# Sequence edits in a minibinder against MepB

The target was the bacterial Mep operon protein MepB, and the sequence used may represent a single domain of it.

Target sequence: MNHFQEALRYINQTIYEPKQLTVESIQEEKQNAEYGAGVFRLSSKTIRFRVSKITPTKIGQFVAFWEKNSNNKNRPFLSEEAPELLVVTTFKNNTEFGQFVFPKEILVEKNILRSPSTTGKMAIRVYPSWDTPISKQALNTQKWQLPYFVDMSTHNQESIDKIIDLYSL

The modelled site spanned several strands and neighbouring loops of MepB. Phe62, Trp66 and Met122 offered hydrophobic surface, alongside basic residues such as Lys58, Lys73 and Arg125 and a polar loop running from Lys30 to Tyr35. The binder, a 77-residue miniprotein, faced this site with two helices and the loop between them.

Starting binder sequence: GELPFQLGAGFRVKVRFLSNETPENIARVRELMAQLREEVKAQNDPEADPLEIAELILAFLRDAGDDFSVTVQYLDQ

The two are predicted to dock like this:
Amino acid sequence: MNHFQEALRYINQTIYEPKQLTVESIQEEKQNAEYGAGVFRLSSKTIRFRVSKITPTKIGQFVAFWEKNSNNKNRPFLSEEAPELLVVTTFKNNTEFGQFVFPKEILVEKNILRSPSTTGKMAIRVYPSWDTPISKQALNTQKWQLPYFVDMSTHNQESIDKIIDLYSL
Amino acid sequence: GELPFQLGAGFRVKVRFLSNETPENIARVRELMAQLREEVKAQNDPEADPLEIAELILAFLRDAGDDFSVTVQYLDQ
């Protein structure tokens, strides 16, 4: 079950509360609800939150994110309006997980957010450290993504410190 | 019955209504397919993985509601 409230509660208990970080301005998003979609503020950072899904077709996990424009059509999110961070929580199973913490700048660089120089995307595949993709394209994608990833399965002090460093808090 | 749609680049979708097959909902499905056709065109480059395009099509269709079932098919070009 990839519900925003349930996933956020788990992440709050395992990561944010131990570091005395307060989640504020919580808003569940209607679009992409199956991917745990929501936004919130964590201390001074604005966050778009997602939970990725394992799919039967490929290694890695799929996650979607779009908004509706004034004509009720799906479109990629705009960089100028986007939260500072896109946080994608990836579950290996019910208890083993990790997080990607992507600053909006890398999302523009990788053509994920729409900007004057980028068209944007409405979905991506993420490759946590425990996945071993085979294709050259997937390996290249994993290579740029892993600097923004921490395996949180043990959620010990070292892993929590690493993920908080990615949030820049 | 089934409503067939060609999305381009080898992608085909069949939509079967399970409930609420009204002219308004049929029009909504046709509008969604028009948007998907444009998105397939935008995503389809020589290095694109058709499995990723298929996952996006499925995500769009699941977001549209539960009134219909869909089959997405890719025929290698």
């Amino acid at each position: 079950m990839n519900h925003f409230q349930e996933a956020l509660r788990y992440i709050n208990q395992t990561i944010y509360e131990p570091k005395q970080l307060t989640v504020e301005s919580i808003q569940e998003e209607k679009q992409n609800a199956e991917y745990g979609a929501g936004v919130f503020r964590l201390s001074s950072k604005t966050i778009r939150f997602r939970v990725s899904k394992i799919t039967p077709t490929k290694i890695g996990q799929f996650v979607a994110f779009w908004e509706k424009n004034s004509n009720n059509k799906n479109r990629p999110f705009l960089s100028e309006e986007a939260p500072e961070l896109l946080v994608v929580t990836t579950f290996k199973n019910n208890t083993e997980f990790g997080q990607f913490v992507f600053p909006k700048e890398i999302l523009v660089e990788k053509n994920i957010l729409r900007s004057p120089s980028t068209t944007g995307k409405m979905a991506i595949r993420v490759y946590p450290s425990w996945d071993t993709p085979i294709s050259k394209q997937a390996l290249n994608t994993q290579k740029w993504q892993l600097p923004y990833f921490v395996d949180m399965s043990t959620h010990n002090q070292e892993s929590i410190d690493k993920i908080i460093d990615l949030y820049s808090l | 019955g089934e409503l067939p749609f060609q999305l381009g680049a080898g992608f085909r979708v069949k939509v079967r209504f399970l409930s609420n097959e009204t002219p308004e909902n049929i029009a909504r499905v046709r509008e969604l397919m028009a948007q998907l056709r444009e998105e397939v065109k935008a995503q389809n480059d020589p290095e694109a993985d058709p499995l990723e395009i298929a996952e996006l099509i499925l995500a769009f269709l699941r977001d549209a509601g539960d009134d219909f079932s869909v089959t997405v098919q890719y025929l290698d070009q």

All structures and effects of edits described here were computed, not measured. Each candidate was made from the incumbent, the best design up to that point, and compared with it.

## 1. L56K

L56K was predicted to be severely damaging. Leu56, on the binder's second helix, had rested against target Met122, and with lysine there the complex could not be modelled reliably. The likely cause was the cost of burying a charge against a hydrophobic surface.

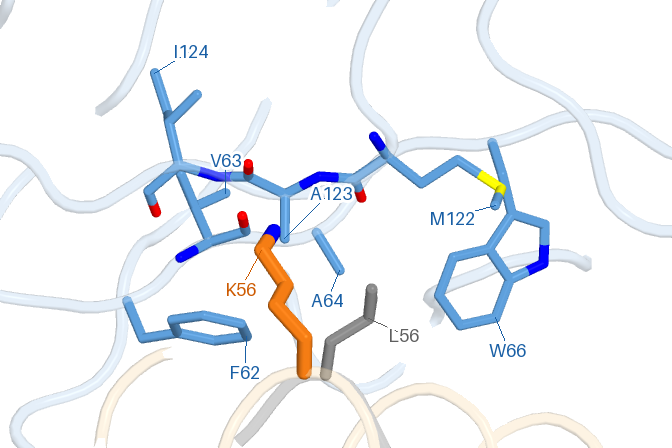
L56K laid onto the earlier design's pose, with the old side chain in gray, the new one in orange and target residues, including Phe62, Trp66 and Met122, in blue. Only one of the repeated predictions is pictured each time, with dashes for its possible hydrogen bonds; a bond that most other predictions lack is treated as absent in the text.

## 2. L51F

The L51F candidate ranked about level with the incumbent and was not kept. Leu51, on the second helix, lay against target Lys58, and phenylalanine kept that contact while also reaching Thr57. The position apparently had room for a ring but gained little from it.

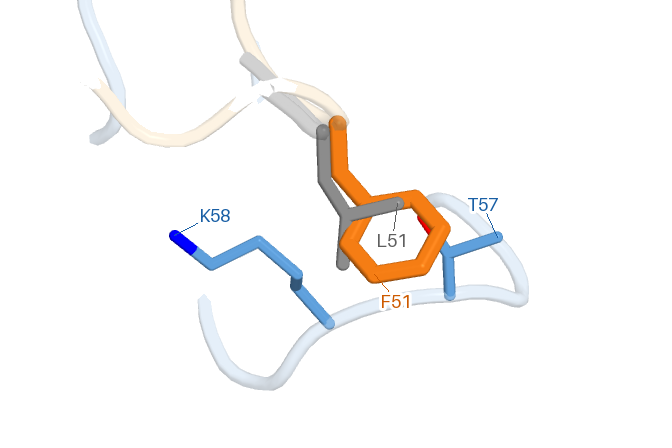
L51F beside target Thr57 and Lys58.

## 3. L51E

With L51E, the design was expected to be a weaker binder. Glutamate formed a hydrogen bond to target Thr57 but gave up the packing on Lys58, and it made no salt bridge with that lysine. Together with the phenylalanine result, this suggested that nonpolar contact with Lys58 mattered more here than an opposite charge.

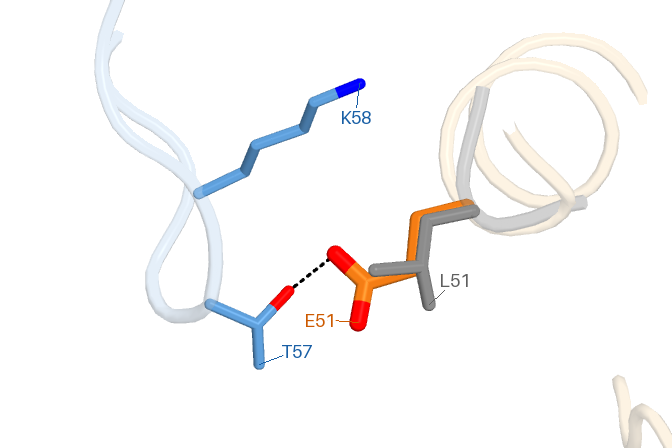
L51E beside target Thr57 and Lys58.

## 4. E47D/L51Y/R62G

E47D/L51Y/R62G ranked far lower, and no dependable binding arrangement emerged. In the incumbent, loop residue Glu47 only grazed target Gln137, Leu51 packed against Lys58, and Arg62 on the second helix made a salt bridge to Glu34 and a hydrogen bond to Tyr35. Glycine cannot supply the arginine's interactions and tends to destabilize helices, which made R62G a plausible cause, although it was not tested alone.

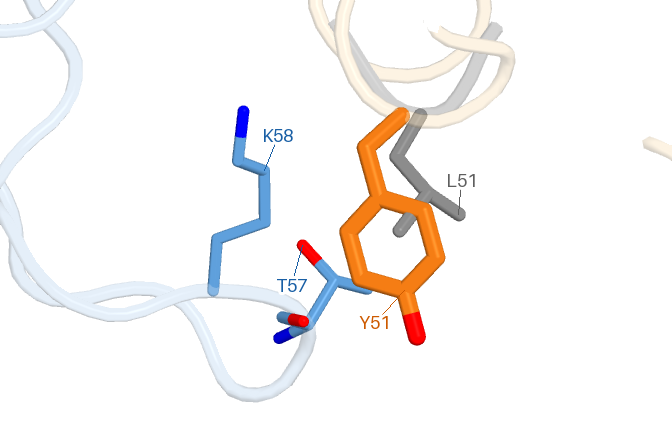
L51Y laid onto the earlier design's pose, near target Thr57 and Lys58.

## 5. E55K

The charge reversal E55K was predicted to be highly damaging. Glu55, on the second helix, had packed against target Thr55 and Phe62, whereas the lysine variant could not be placed with confidence. Target Lys58 and Arg125 lay nearby, so repulsion between positive charges was a reasonable explanation.

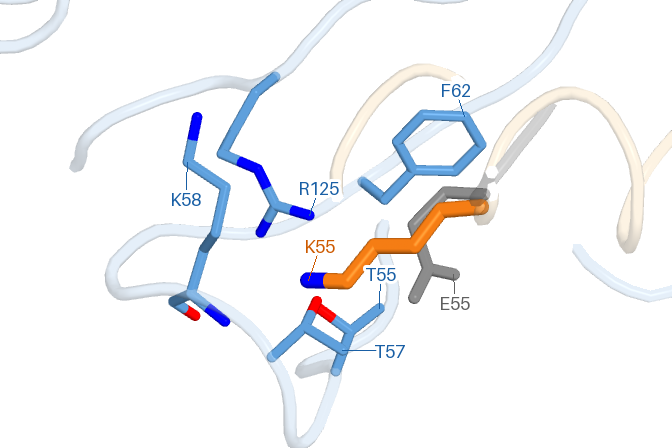
E55K laid onto the earlier design's pose, among target Thr55, Lys58, Phe62 and Arg125.

## 6. E52D

E52D was predicted to be advantageous, and this candidate became the incumbent. Glu52, on the second helix, had formed salt bridges with target Lys58 and Arg125. Aspartate, shorter by a methylene group, preserved them while no longer packing against Arg125. It may have held the same charge in place with less flexibility to lose, but the contacts alone did not explain the gain.

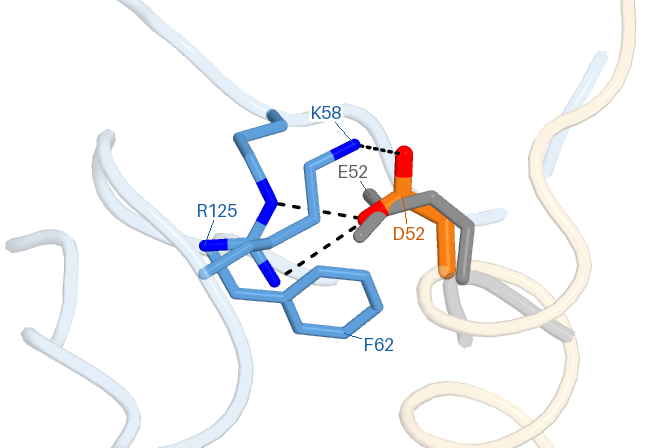
E52D with target Lys58, Phe62 and Arg125.

## 7. E38D/D49V/E55Q

The E38D/D49V/E55Q candidate was expected to be a much weaker binder. Before the edits, Glu38 on the first helix paired with target Lys73, Asp49 in the loop paired with Lys58, and Glu55 lay against Thr55 and Phe62. Afterwards the binder's position was uncertain. Removing two negative charges and shortening a third acidic side chain probably spoiled the match to this basic surface.

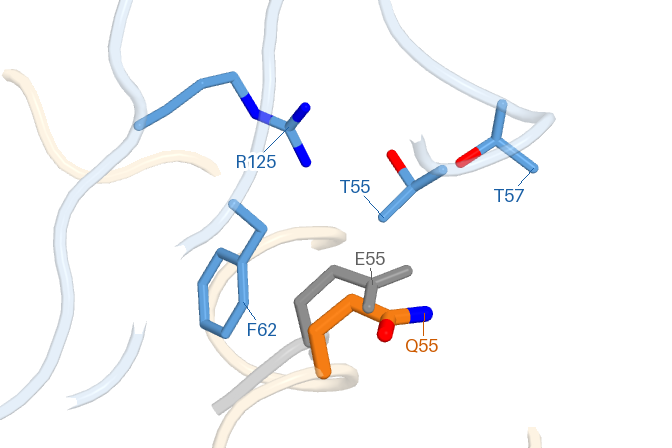
The E55Q edit of this candidate, with target Thr55, Thr57, Phe62 and Arg125.

## 8. E55Q

On its own, E55Q ranked lower than the incumbent. Glutamine still touched target Thr55 and Phe62, although binder Arg62 lost its hydrogen bond to Tyr35. Since a neutral side chain of similar shape was unfavorable and lysine was much more so, position 55 appeared to benefit from negative charge. The drop was smaller than in candidate 7, implying that E38D, D49V or both had added to the damage there.

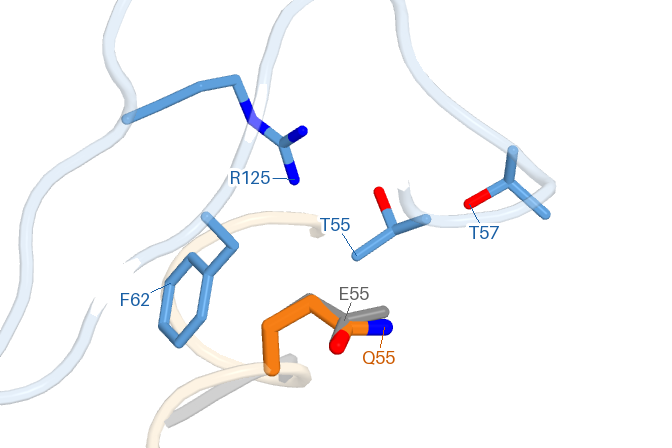
E55Q with target Thr55, Thr57, Phe62 and Arg125.

## 9. A48Y

A48Y was predicted to be damaging. Ala48, in the binder's loop, had no consistent contact with the target, and tyrosine only brushed Lys121 and Ala123. Binder Asp45 gained a salt bridge to Lys121 and Asp52 gained packing on Arg125, but Asp49 stopped packing against Lys58. The bulky ring may have shifted the loop at a cost that the new contacts did not repay.

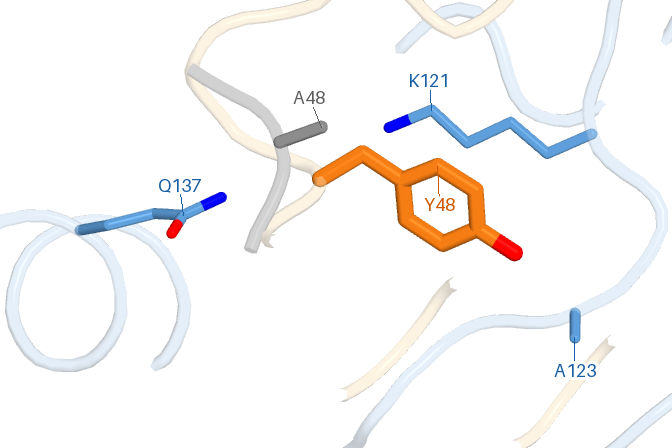
A48Y near target Lys121, Ala123 and Gln137.

## 10. E38W/Q43T/L56N

Combining E38W/Q43T/L56N gave a candidate that ranked far lower and had no reliable modelled complex. In the incumbent, Glu38 formed a salt bridge with target Lys73, Gln43 on the first helix lightly touched Gly120 and Lys121, and Leu56 met Met122. A polar residue at position 56 recalled candidate 1, but the lost salt bridge or the threonine could also have contributed.

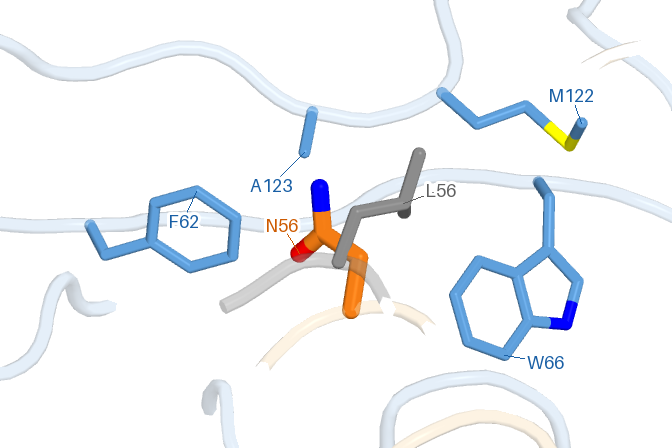
L56N laid onto the earlier design's pose, with target Phe62, Trp66, Met122 and Ala123.

## 11. A59T

A59T was predicted to be tolerated, with no clear change, and the incumbent stayed. Ala59, on the second helix, sat against target Trp66, whereas threonine hydrogen-bonded to that residue and packed against Tyr35. Elsewhere, binder Gln43 gained packing and a backbone hydrogen bond with Met122, while Arg62 lost its bond to Tyr35. These gains and losses seemed to cancel.

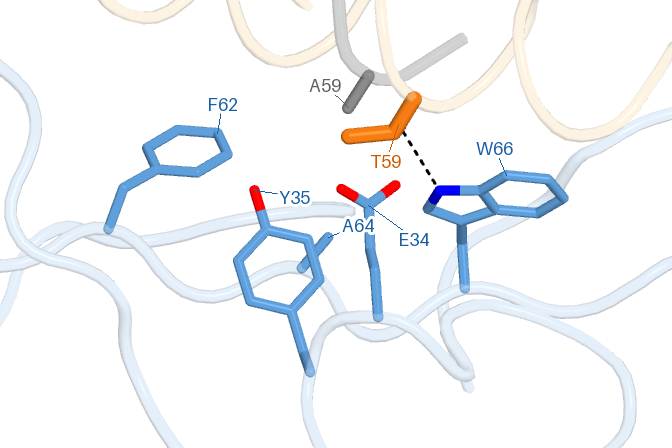
A59T with target Glu34, Tyr35, Phe62 and Trp66.

## 12. A48T

The ranking was essentially unchanged by A48T, which was not carried forward. Like alanine, threonine made no lasting contact with the target, though binder Asp52 picked up packing on Arg125. This loop position seemed to accommodate a modest side chain more easily than a large aromatic one.

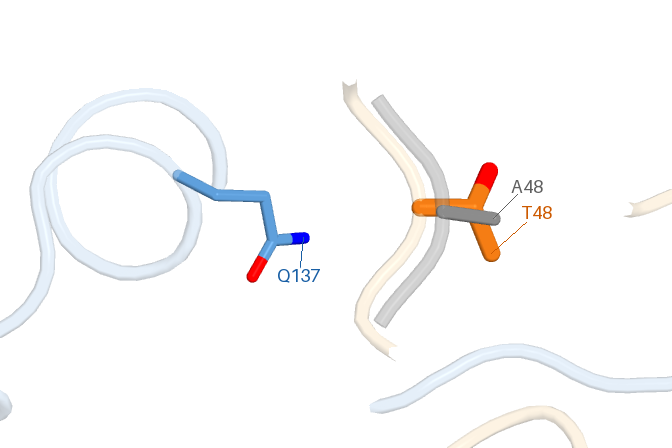
A48T with target Gln137.

## 13. A48G/D49E/F60Y

A48G/D49E/F60Y was predicted to be strongly damaging. Gly48 scarcely reached target Gln137, while Glu49 kept the salt bridge to Lys58 and added a hydrogen bond to Ser135. On the second helix, Tyr60 contacted Trp66, Asn74 and Met122 as phenylalanine had, but binder Leu56 lost its packing against Met122. That loss, a more flexible loop or a poorly accommodated hydroxyl could each have mattered, and the edits could not be separated.

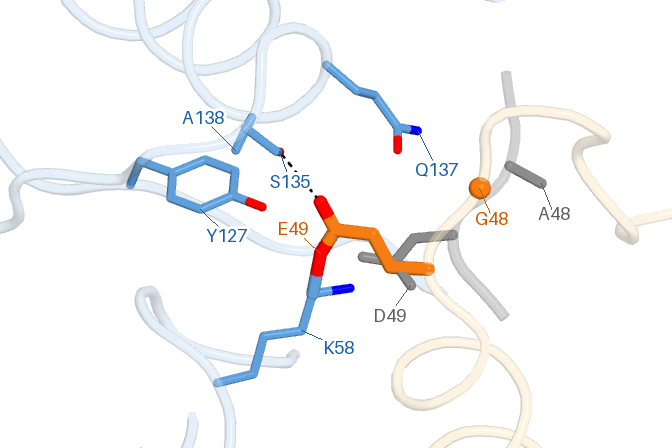
D49E and A48G with target Lys58, Tyr127, Ser135 and Gln137.

## 14. F60I

F60I was expected to give a stronger binder and joined E52D in the incumbent. Isoleucine kept the hydrophobic contacts with target Trp66 and Met122 but no longer touched Asn74. Binder Glu39, on the first helix, left Met122 and hydrogen-bonded to the side chain and backbone of Asn74, while Gln35 lost its packing on Lys73. The smaller residue may have freed Asn74 for a polar partner while still covering the hydrophobic patch.

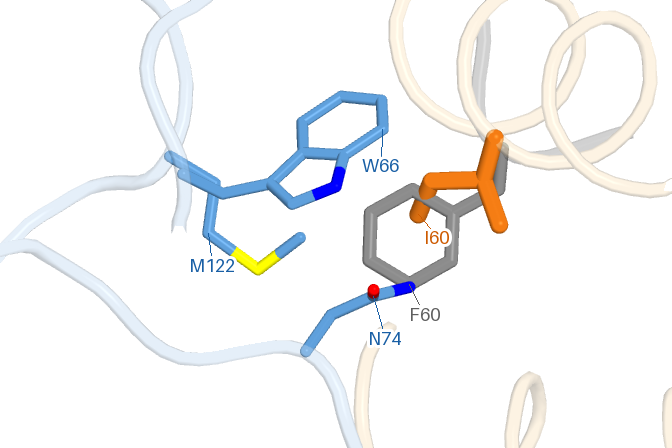
F60I with target Trp66, Asn74 and Met122.

## 15. D63L

The D63L candidate ranked far lower. Asp63, on the second helix, had lain against target Trp66, and leucine contacted Gln31 instead. Binder Arg62 also lost its hydrogen bond to Tyr35. A larger, nonpolar side chain apparently fitted poorly where Trp66 met the target's polar loop.

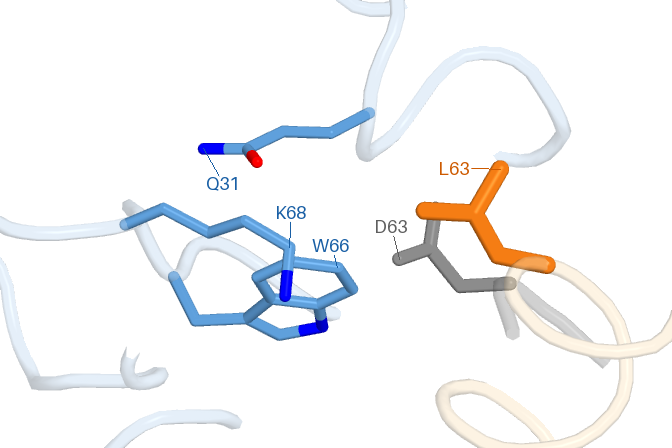
D63L with target Gln31, Trp66 and Lys68.

## 16. E39S/D52W/L56F

E39S/D52W/L56F was expected to bind far more weakly, and its placement on the target was unresolved. In the incumbent, Glu39 hydrogen-bonded to target Asn74, Asp52 paired with Lys58 and Arg125, and Leu56 nestled against Trp66 and Met122. Lost charge pairing and crowding by the new aromatic rings were plausible causes, but no single edit could be blamed.

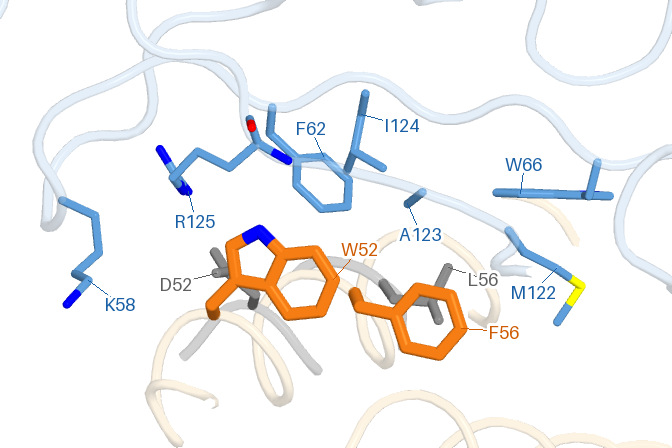
D52W and L56F with target Lys58, Phe62, Trp66, Met122 and Arg125.

## 17. E39Y/I57A/F68V

E39Y/I57A/F68V ranked higher, and all three edits were carried forward. Where Glu39 had bonded to target Asn74, Tyr39 lay against Lys121 and Met122 and hydrogen-bonded to the Met122 backbone. Binder Gln43 exchanged its contacts with those residues for a hydrogen bond to Thr119, Gln35 regained Lys73, and Leu51 reached Thr57.

Tyrosine's ring and hydroxyl plausibly suited a loop offering both long side chains and accessible backbone. However, although position 57 on the second helix and position 68 on a strand made no steady target contact before or after, their edits might have adjusted the binder's own packing. The credit therefore belonged to the set.

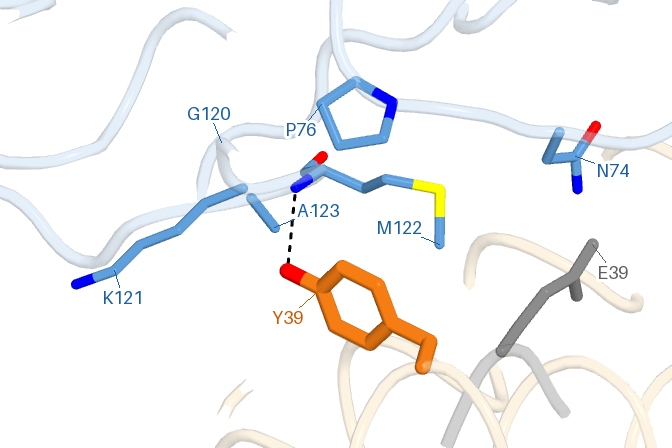
E39Y with target Asn74, Pro76, Lys121 and Met122.

## 18. D63S

D63S was predicted to be tolerated but brought no clear gain, so aspartate was retained. Serine stayed against target Trp66 while losing the hydrogen bond that Asp63 made to the Asn32 backbone. Set beside D63L, this suggested that a small, polar side chain mattered more than that bond or the charge.

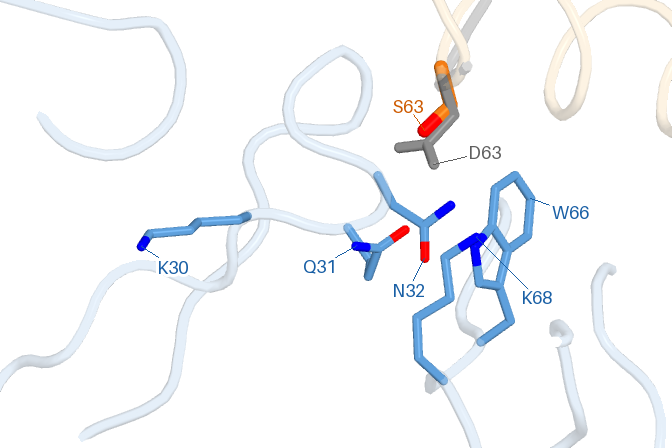
D63S with target Gln31, Asn32, Trp66 and Lys68.

## The final design and what the predictions favored

The best design was candidate 17, carrying E39Y/E52D/I57A/F60I/F68V relative to the start. It ranked far higher than the starting binder, and its interface was predicted with confidence.

Final binder sequence: GELPFQLGAGFRVKVRFLSNETPENIARVRELMAQLREYVKAQNDPEADPLDIAELALAILRDAGDDVSVTVQYLDQ

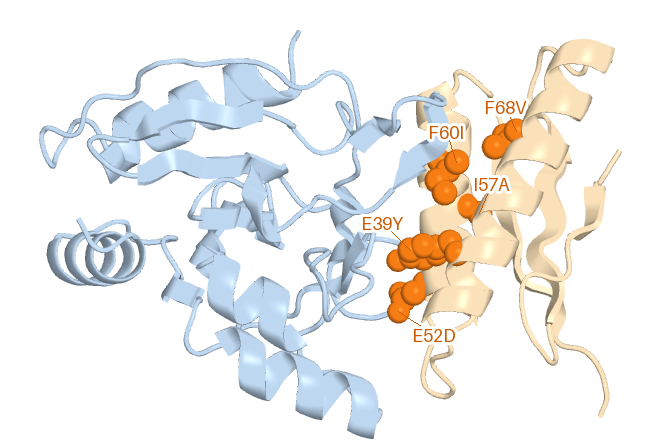
The whole final complex, with the target in pale blue, the binder in pale orange and the side chains that differ from the start as orange spheres.

The predictions favored a compact hydrophobic face on the binder's second helix, with Leu56, Ala59 and Ile60 covering target Trp66 and Leu56 also meeting Met122. Isoleucine was preferred to phenylalanine at position 60, and threonine was acceptable at 59. Beside this face they favored acidic residues, with Asp49 and Asp52 pairing with target Lys58, Asp52 also with Arg125, and Glu55 lying near the same basic patch.

Toward the edges, the better-ranked binders had leucine or phenylalanine at position 51 and a small polar residue at 63, and they kept Arg62 opposite target Glu34. On the first helix, Gln35 met target Lys73, while Tyr39 and Gln43 engaged the loop from Thr119 to Met122. Support for binder Tyr39, Asp49 and Arg62 came only from combined edits.

The predictions argued against lysine at binder position 55 or 56, a neutral amide at 55, glutamate at 51, a bulky ring at 48 and leucine at 63. Added contacts did not reliably raise the ranking, so the safer course was to preserve the hydrophobic face and the acidic residues beside it.